User: What chemical problem does this site on Cas6, the CRISPR-associated endoribonuclease of Clostridioides difficile, pose for a 65-residue minibinder?
Target: MHKEHEIKENGVIFKTMSPIIVKNKEGKYLDVEDSNYIECLNYIANLTLESIRGSGLRKPLEFIPLNFKKRVLKEKIRGFKEREFYYINAYAGTFFLKGDMEDLNALYKMGIGYRRTENAGMVDILK
Starting binder: DVDRLIAFFRRFPGEQARKFVRVLRIIREEGLEGLDLEEMFDAMEDYARRRGIREFPRLRREVTQ

Backbone model:
Amino acid sequence: MHKEHEIKENGVIFKTMSPIIVKNKEGKYLDVEDSNYIECLNYIANLTLESIRGSGLRKPLEFIPLNFKKRVLKEKIRGFKEREFYYINAYAGTFFLKGDMEDLNALYKMGIGYRRTENAGMVDILK
Amino acid sequence: DVDRLIAFFRRFPGEQARKFVRVLRIIREEGLEGLDLEEMFDAMEDYARRRGIREFPRLRREVTQ
Repeated sequence: MHKEHEIKENGVIFKTMSPIIVKNKEGKYLDVEDSNYIECLNYIANLTLESIRGSGLRKPLEFIPLNFKKRVLKEKIRGFKEREFYYINAYAGTFFLKGDMEDLNALYKMGIGYRRTENAGMVDILK
Repeated sequence: DVDRLIAFFRRFPGEQARKFVRVLRIIREEGLEGLDLEEMFDAMEDYARRRGIREFPRLRREVTQ
């Protein structure tokens, strides 16, 4: 279990263990190039921390992709036999976050983005 | 050796090189000296390989000694 690695800086380089999903308020699955990607990433990270510990981000996250590629996810639509799928823009790879170290540690444990209960958005600090 | 990496990537046009420089500058300015950079070096090496930049593997070895 890699949760024993503690982030001791207000910055971290993560590698995804599963793709990160970011949506806007209208339900659009965002591309990393969308102008509001970082804002929406911050929004869901803030909600995640509020849910887990009762308080949101201490500081806004600064996000810089390093090698971060689109992974289009194919999902089944329940009840439609011939068109059983829809597609989700998601991203996998490596990226840098600047933020409060306590926030970064919590995100490391909980994951980033939407559908974390389905194991999306899991990240690691690989040696 | 962060300065060597900044000087190296500053020479290349394009968004990806600017992202590397931006992260390196944050690391230097915020004093993030405990950060494990191996994943970033992997990304940099992949970038260099895709663009035929042959100098980076040597630079990587020099800055990690």

Advisor: The binder has to cover a mostly β-strand surface where greasy side chains lie among charged ones. Target I13, I64, L66 and F96 offer hydrophobic packing, while E62, K15, K69 and K98 need water or polar partners. The starting binder meets them with helix 2, helix 3 and the loop between. Every structure and binding outcome here is computed, not measured.

User: Does predicted binding rise after the binder swap L32A?

Advisor: No, it falls sharply. The loop leucine packs against target E9 and F96, and with alanine no reliable pose emerges. A methyl group is probably too short to cover the aromatic ring.

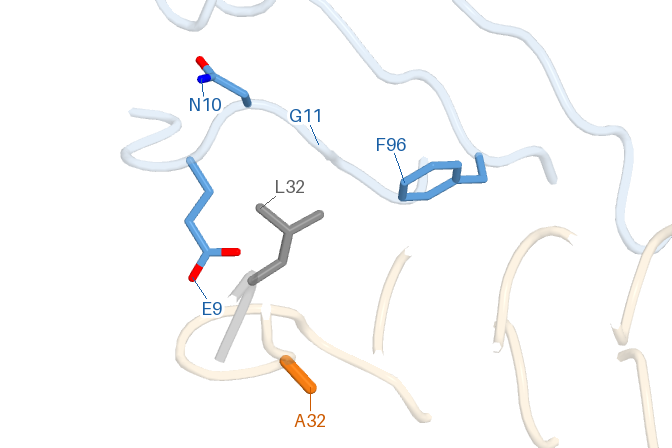
L32A near target E9 and F96, with the old side chain gray, the new one orange and target residues blue. These views use one predicted model apiece and draw its polar contacts as dashes; the description keeps to bonds found in a majority of the models.

User: How do R22M and I26Q together affect the modelled bound state?

Advisor: It is strongly destabilised, with no dependable placement. In helix 2, binder R22 pairs with target E62 and rests on I64, while binder I26 lies against target F96. Methionine removes a charge and glutamine makes a greasy contact polar; either could be responsible.

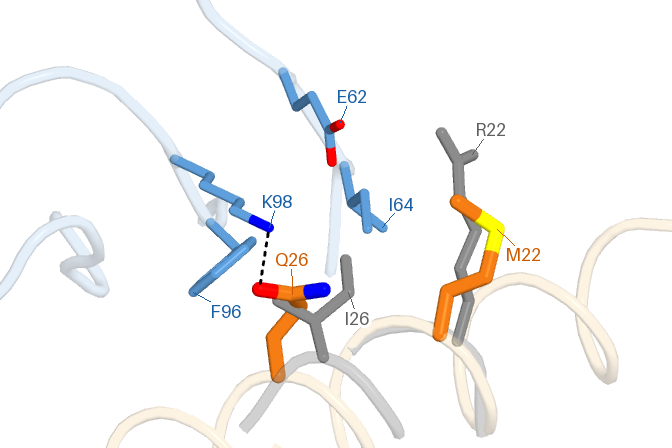
R22M and I26Q near target E62, I64, F96 and K98.

User: Do E30Y and L35I help or hurt?

Advisor: They hurt predicted binding, and the binder docks differently. Binder E30 in helix 2 has a salt bridge to target K98; tyrosine instead hydrogen-bonds to the G11 backbone and meets I13, F96 and K127. Loop position 35 leaves target V12, I13 and F96 for L66 and K127. The new contacts apparently don't compensate.

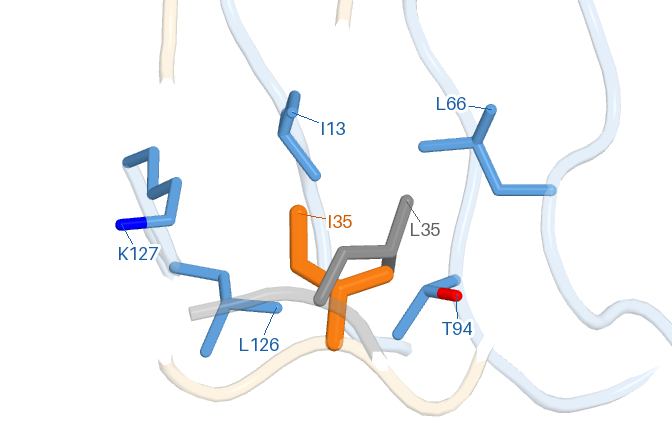
L35I near target I13, L66 and K127, with the old binder laid onto the new pose.

User: In short, what is the expected effect of L37E?

Advisor: Much weaker binding is expected, with no trustworthy pose. This loop leucine only grazes target I13, so contacts explain little. It might support the binder's own fold.

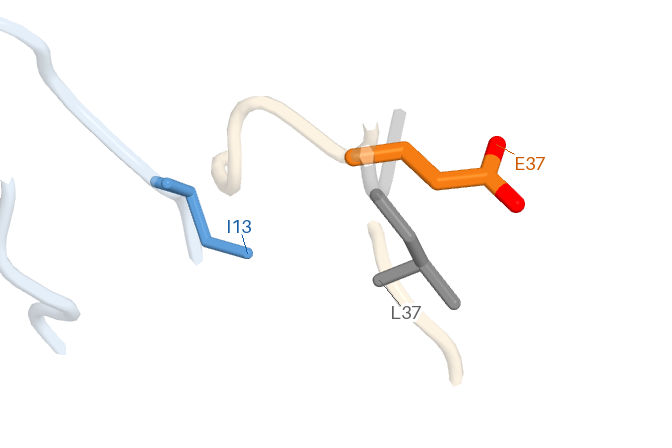
L37E near target I13, laid onto the earlier pose.

User: Determine whether binding rises after I26Y and M40Q.

Advisor: No, it is predicted to fall steeply, and the mutant finds no convincing pose. Binder I26 covers target F96, and binder M40 in helix 3 covers target I13 and L66. Both swaps bring polar groups to greasy surfaces, but their effects can't be separated.

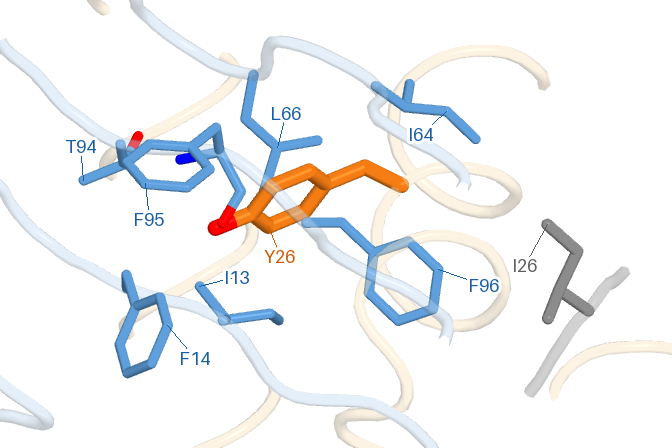
I26Y, laid onto the earlier pose, with target I13, I64, L66 and F96.

User: How would you characterise the impact of R22M with I26L?

Advisor: The modelled complex is greatly destabilised, without a reliable pose. Leucine keeps a hydrocarbon available for target F96, yet fares no better than glutamine. That casts suspicion on the shared loss of binder R22, though position 26 may also need isoleucine's shape.

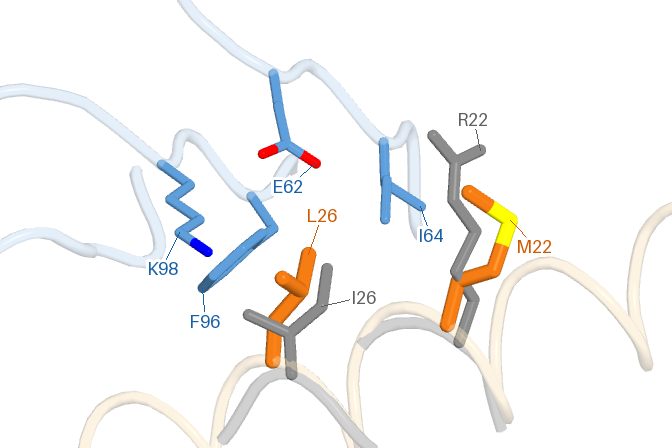
R22M and I26L near target E62, I64 and F96.

User: Say whether E39I with D46T hurts or helps.

Advisor: It helps predicted binding, and this mutant becomes the incumbent. In helix 3, binder E39 lies against target K15 and T94; isoleucine packs on I13, T94, I125 and K127. Binder D46 brushes target N67, whereas threonine has no lasting contact. Binder D42 also gains a salt bridge to target K127. Added hydrophobic packing is plausible, but neither swap is tested alone.

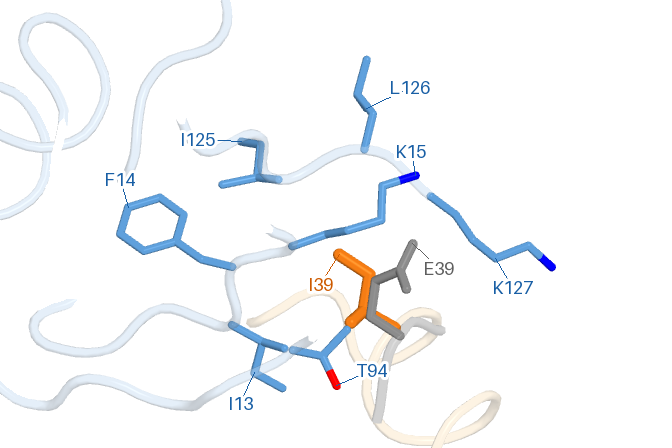
E39I near target I13, T94, I125 and K127.

User: What should I expect from M40L?

Advisor: Essentially no effect on predicted binding, so the incumbent stays. Leucine keeps methionine's contact with target L66 but loses I13. Binder R22 gains packing on target E62, and binder I39 loses target I125. Another sizeable hydrophobe seems adequate here.

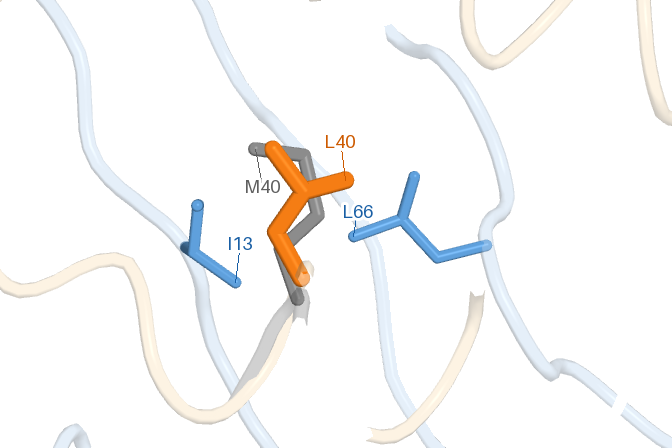
M40L near target I13 and L66.

User: Does binding rise after I39F?

Advisor: No, the prediction stays flat. The ring retains target I13, T94 and I125, adds F14, K15 and L126, and leaves K127. Binder D36 and E38 reach target L126, but binder D42 loses its salt bridge. Gains and losses may cancel, and isoleucine stays.

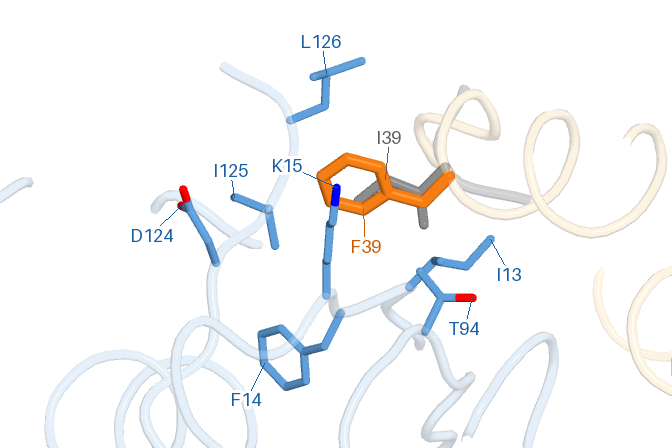
I39F near target I13, F14, K15, I125 and L126.

User: What does M40T do to the bound state?

Advisor: It is severely destabilised in the prediction, with no credible pose. Short, polar threonine probably can't cover target I13 and L66 as methionine does, or even L66 alone as leucine does.

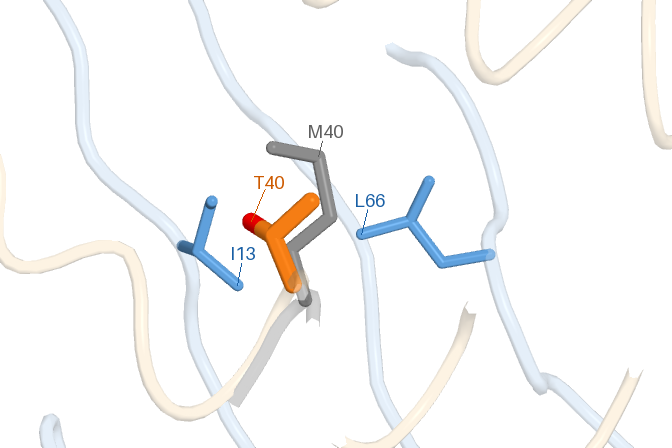
M40T near target I13 and L66.

User: Does I39A help or hurt?

Advisor: Neither, by the prediction, and it isn't kept. Alanine gives up target I125 and K127 and only skims I13 and T94, while binder L35 loses target V12 and I13. The contacts don't explain this tolerance, but isoleucine's bulk seems dispensable.

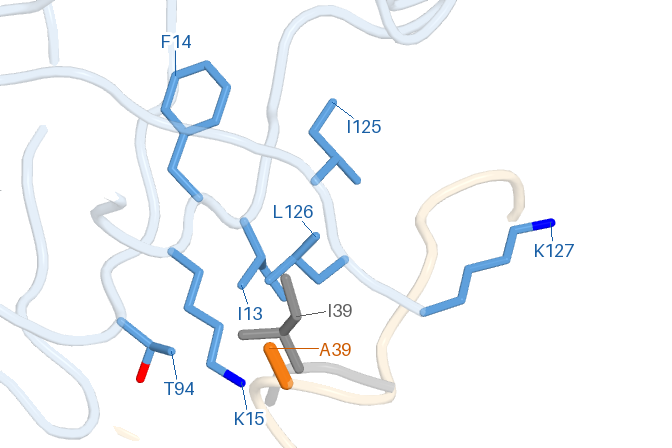
I39A near target I13, T94, I125 and K127.

User: Briefly, what is expected of V23Y with R50E?

Advisor: Greatly diminished binding is expected. In helix 2, tyrosine keeps valine's contacts with target I64 and F96 and adds L66. In helix 3, glutamate turns a like-charge encounter with target K69 into a salt bridge. However, binder F20 loses target L66, and binder Q16 shifts its hydrogen bond from the target's L66 backbone to P65. The large ring may displace the helix, though neither swap is isolated.

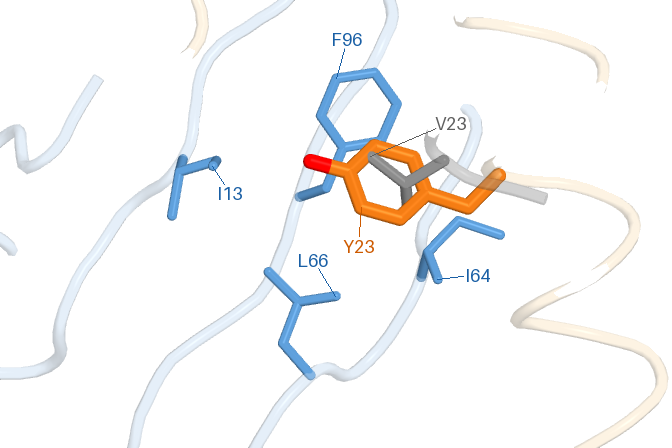
V23Y near target I64, L66 and F96.

User: Determine whether binding rises after F20H and L35Y.

Advisor: No, predicted binding drops heavily, and no pose is dependable. Binder F20 in helix 2 rests on target L66, and binder L35 on target V12 and I13. Histidine is more polar and tyrosine bulkier; either might spoil the fit.

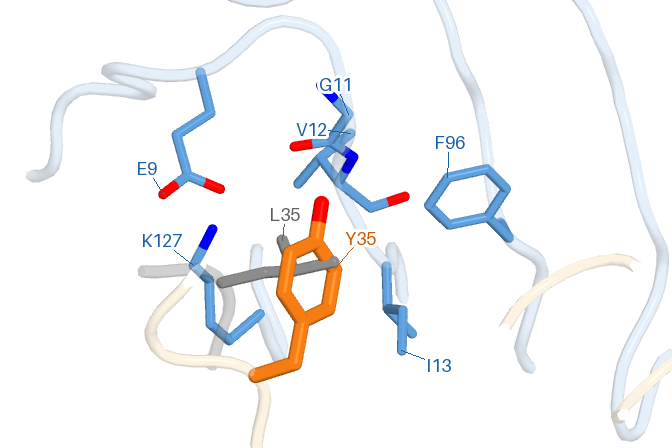
L35Y near target V12, I13 and F96.

User: How does the bound state respond to I26Y with R60Q?

Advisor: The modelled state is strongly destabilised and has no reliable pose. Removing binder R60 in helix 4 should ease repulsion from target K127, but tyrosine replaces the isoleucine on target F96. Both mutants containing I26Y fare badly, suggesting crowding without proving it.

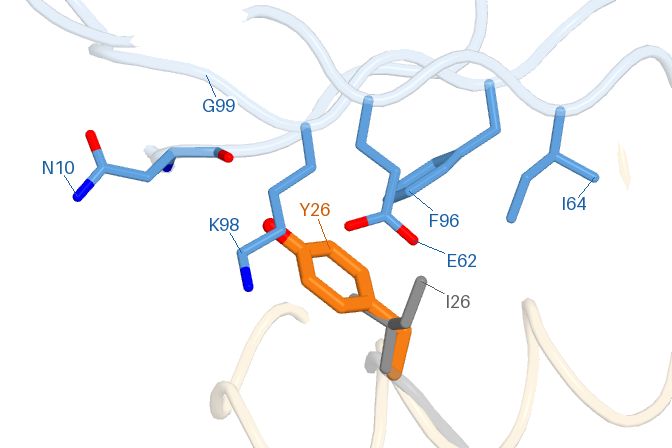
I26Y near target I64, F96 and K98, laid onto the earlier pose.

User: Say whether I39L hurts or helps.

Advisor: It helps predicted binding, giving a new incumbent. Leucine keeps target I13 and T94 and trades I125 and K127 for F14 and K15. Phenylalanine reaches those too without benefit, and alanine matches isoleucine, so the advantage may lie in leucine's particular shape and ease in a helix.

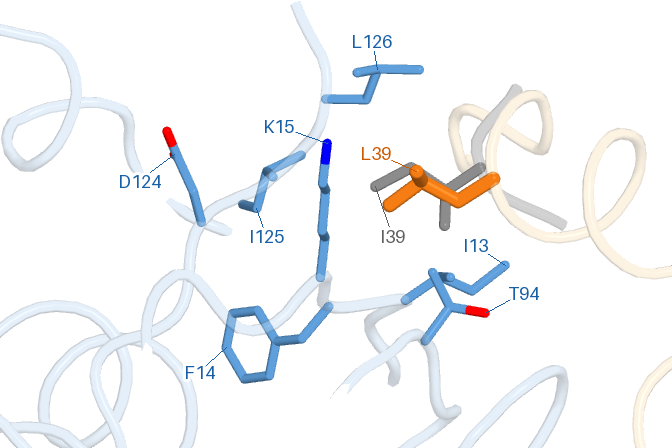
I39L near target I13, F14, K15 and T94.

User: What is the expected effect of K19N?

Advisor: It is expected to enhance binding, and is carried forward. In helix 2, lysine packs against target I64 and P65. Asparagine keeps I64 and hydrogen-bonds to the P65 backbone, while binder V23 gains target L66 and binder L39 loses target T94. The short amide probably anchors the helix more precisely.

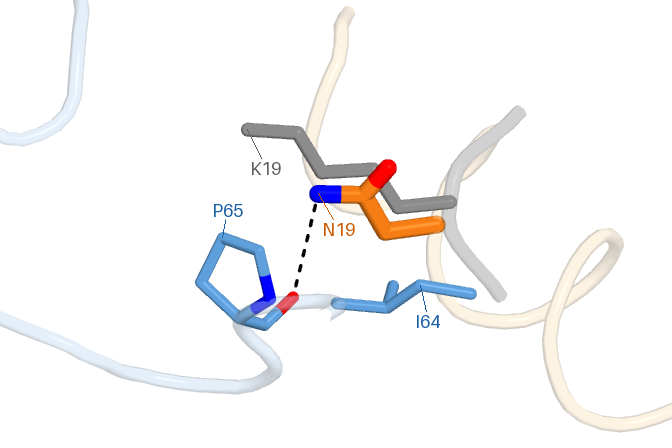
K19N near target I64 and P65.

User: Does binding rise after D36Y?

Advisor: No, it falls a long way in the prediction. The loop aspartate hardly meets target I13, whereas tyrosine packs along G11, V12 and I13 and hydrogen-bonds to the G11 backbone. But binder E30, L32 and L35 lose packing on target K98, F96 and V12, respectively. The ring seems to lever its neighbours away.

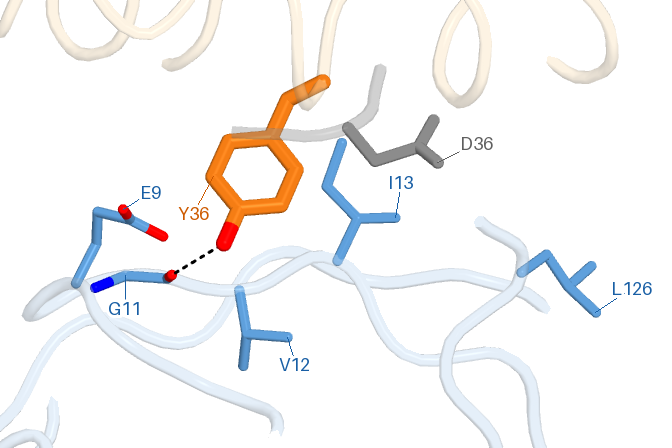
D36Y near target G11, V12 and I13.

User: How would you characterise the impact of V23Q?

Advisor: The predicted complex is badly destabilised, leaving no convincing pose. Binder V23 nestles among target I64, L66 and F96, where a longer, polar side chain would probably lack both room and hydrogen-bond partners.

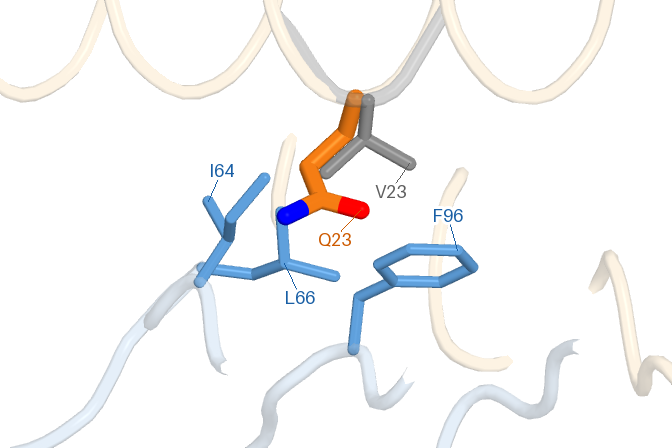
V23Q near target I64, L66 and F96, laid onto the earlier pose.

User: Which design comes out best?

Advisor: The incumbent carrying K19N, E39L and D46T, which has a confidently modelled interface and is predicted to bind far better than the start.
Final binder: DVDRLIAFFRRFPGEQARNFVRVLRIIREEGLEGLDLELMFDAMETYARRRGIREFPRLRREVTQ

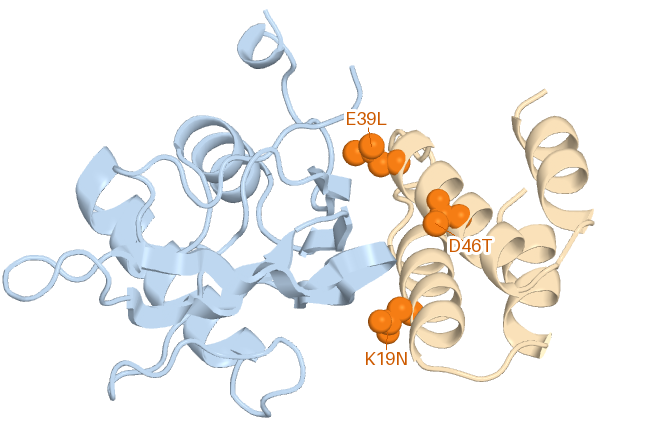
The final complex, with target pale blue, binder pale orange and changed side chains as orange spheres.

User: What does this target want from a binder?

Advisor: The predictions favor hydrophobic cover over target I13, I64, L66 and F96. Swaps tested alone support a compact nonpolar residue at binder 23, leucine at 32, methionine or leucine at 40, and leucine at the more forgiving 39. Binder F20, I26 and L35 complete the patch, though they change only in pairs of swaps.

Around it, the predictions favor asparagine at binder 19 for a backbone hydrogen bond. The best design also keeps binder Q16 bonded to the target backbone, R22 against target I64 and E30 paired with target K98.

They disfavor polar replacements at binder 23 and 40, shrinking 32, a charge at 37 and tyrosine at 36. Extra contacts or a new salt bridge appear to be worth little when the existing packing is disturbed.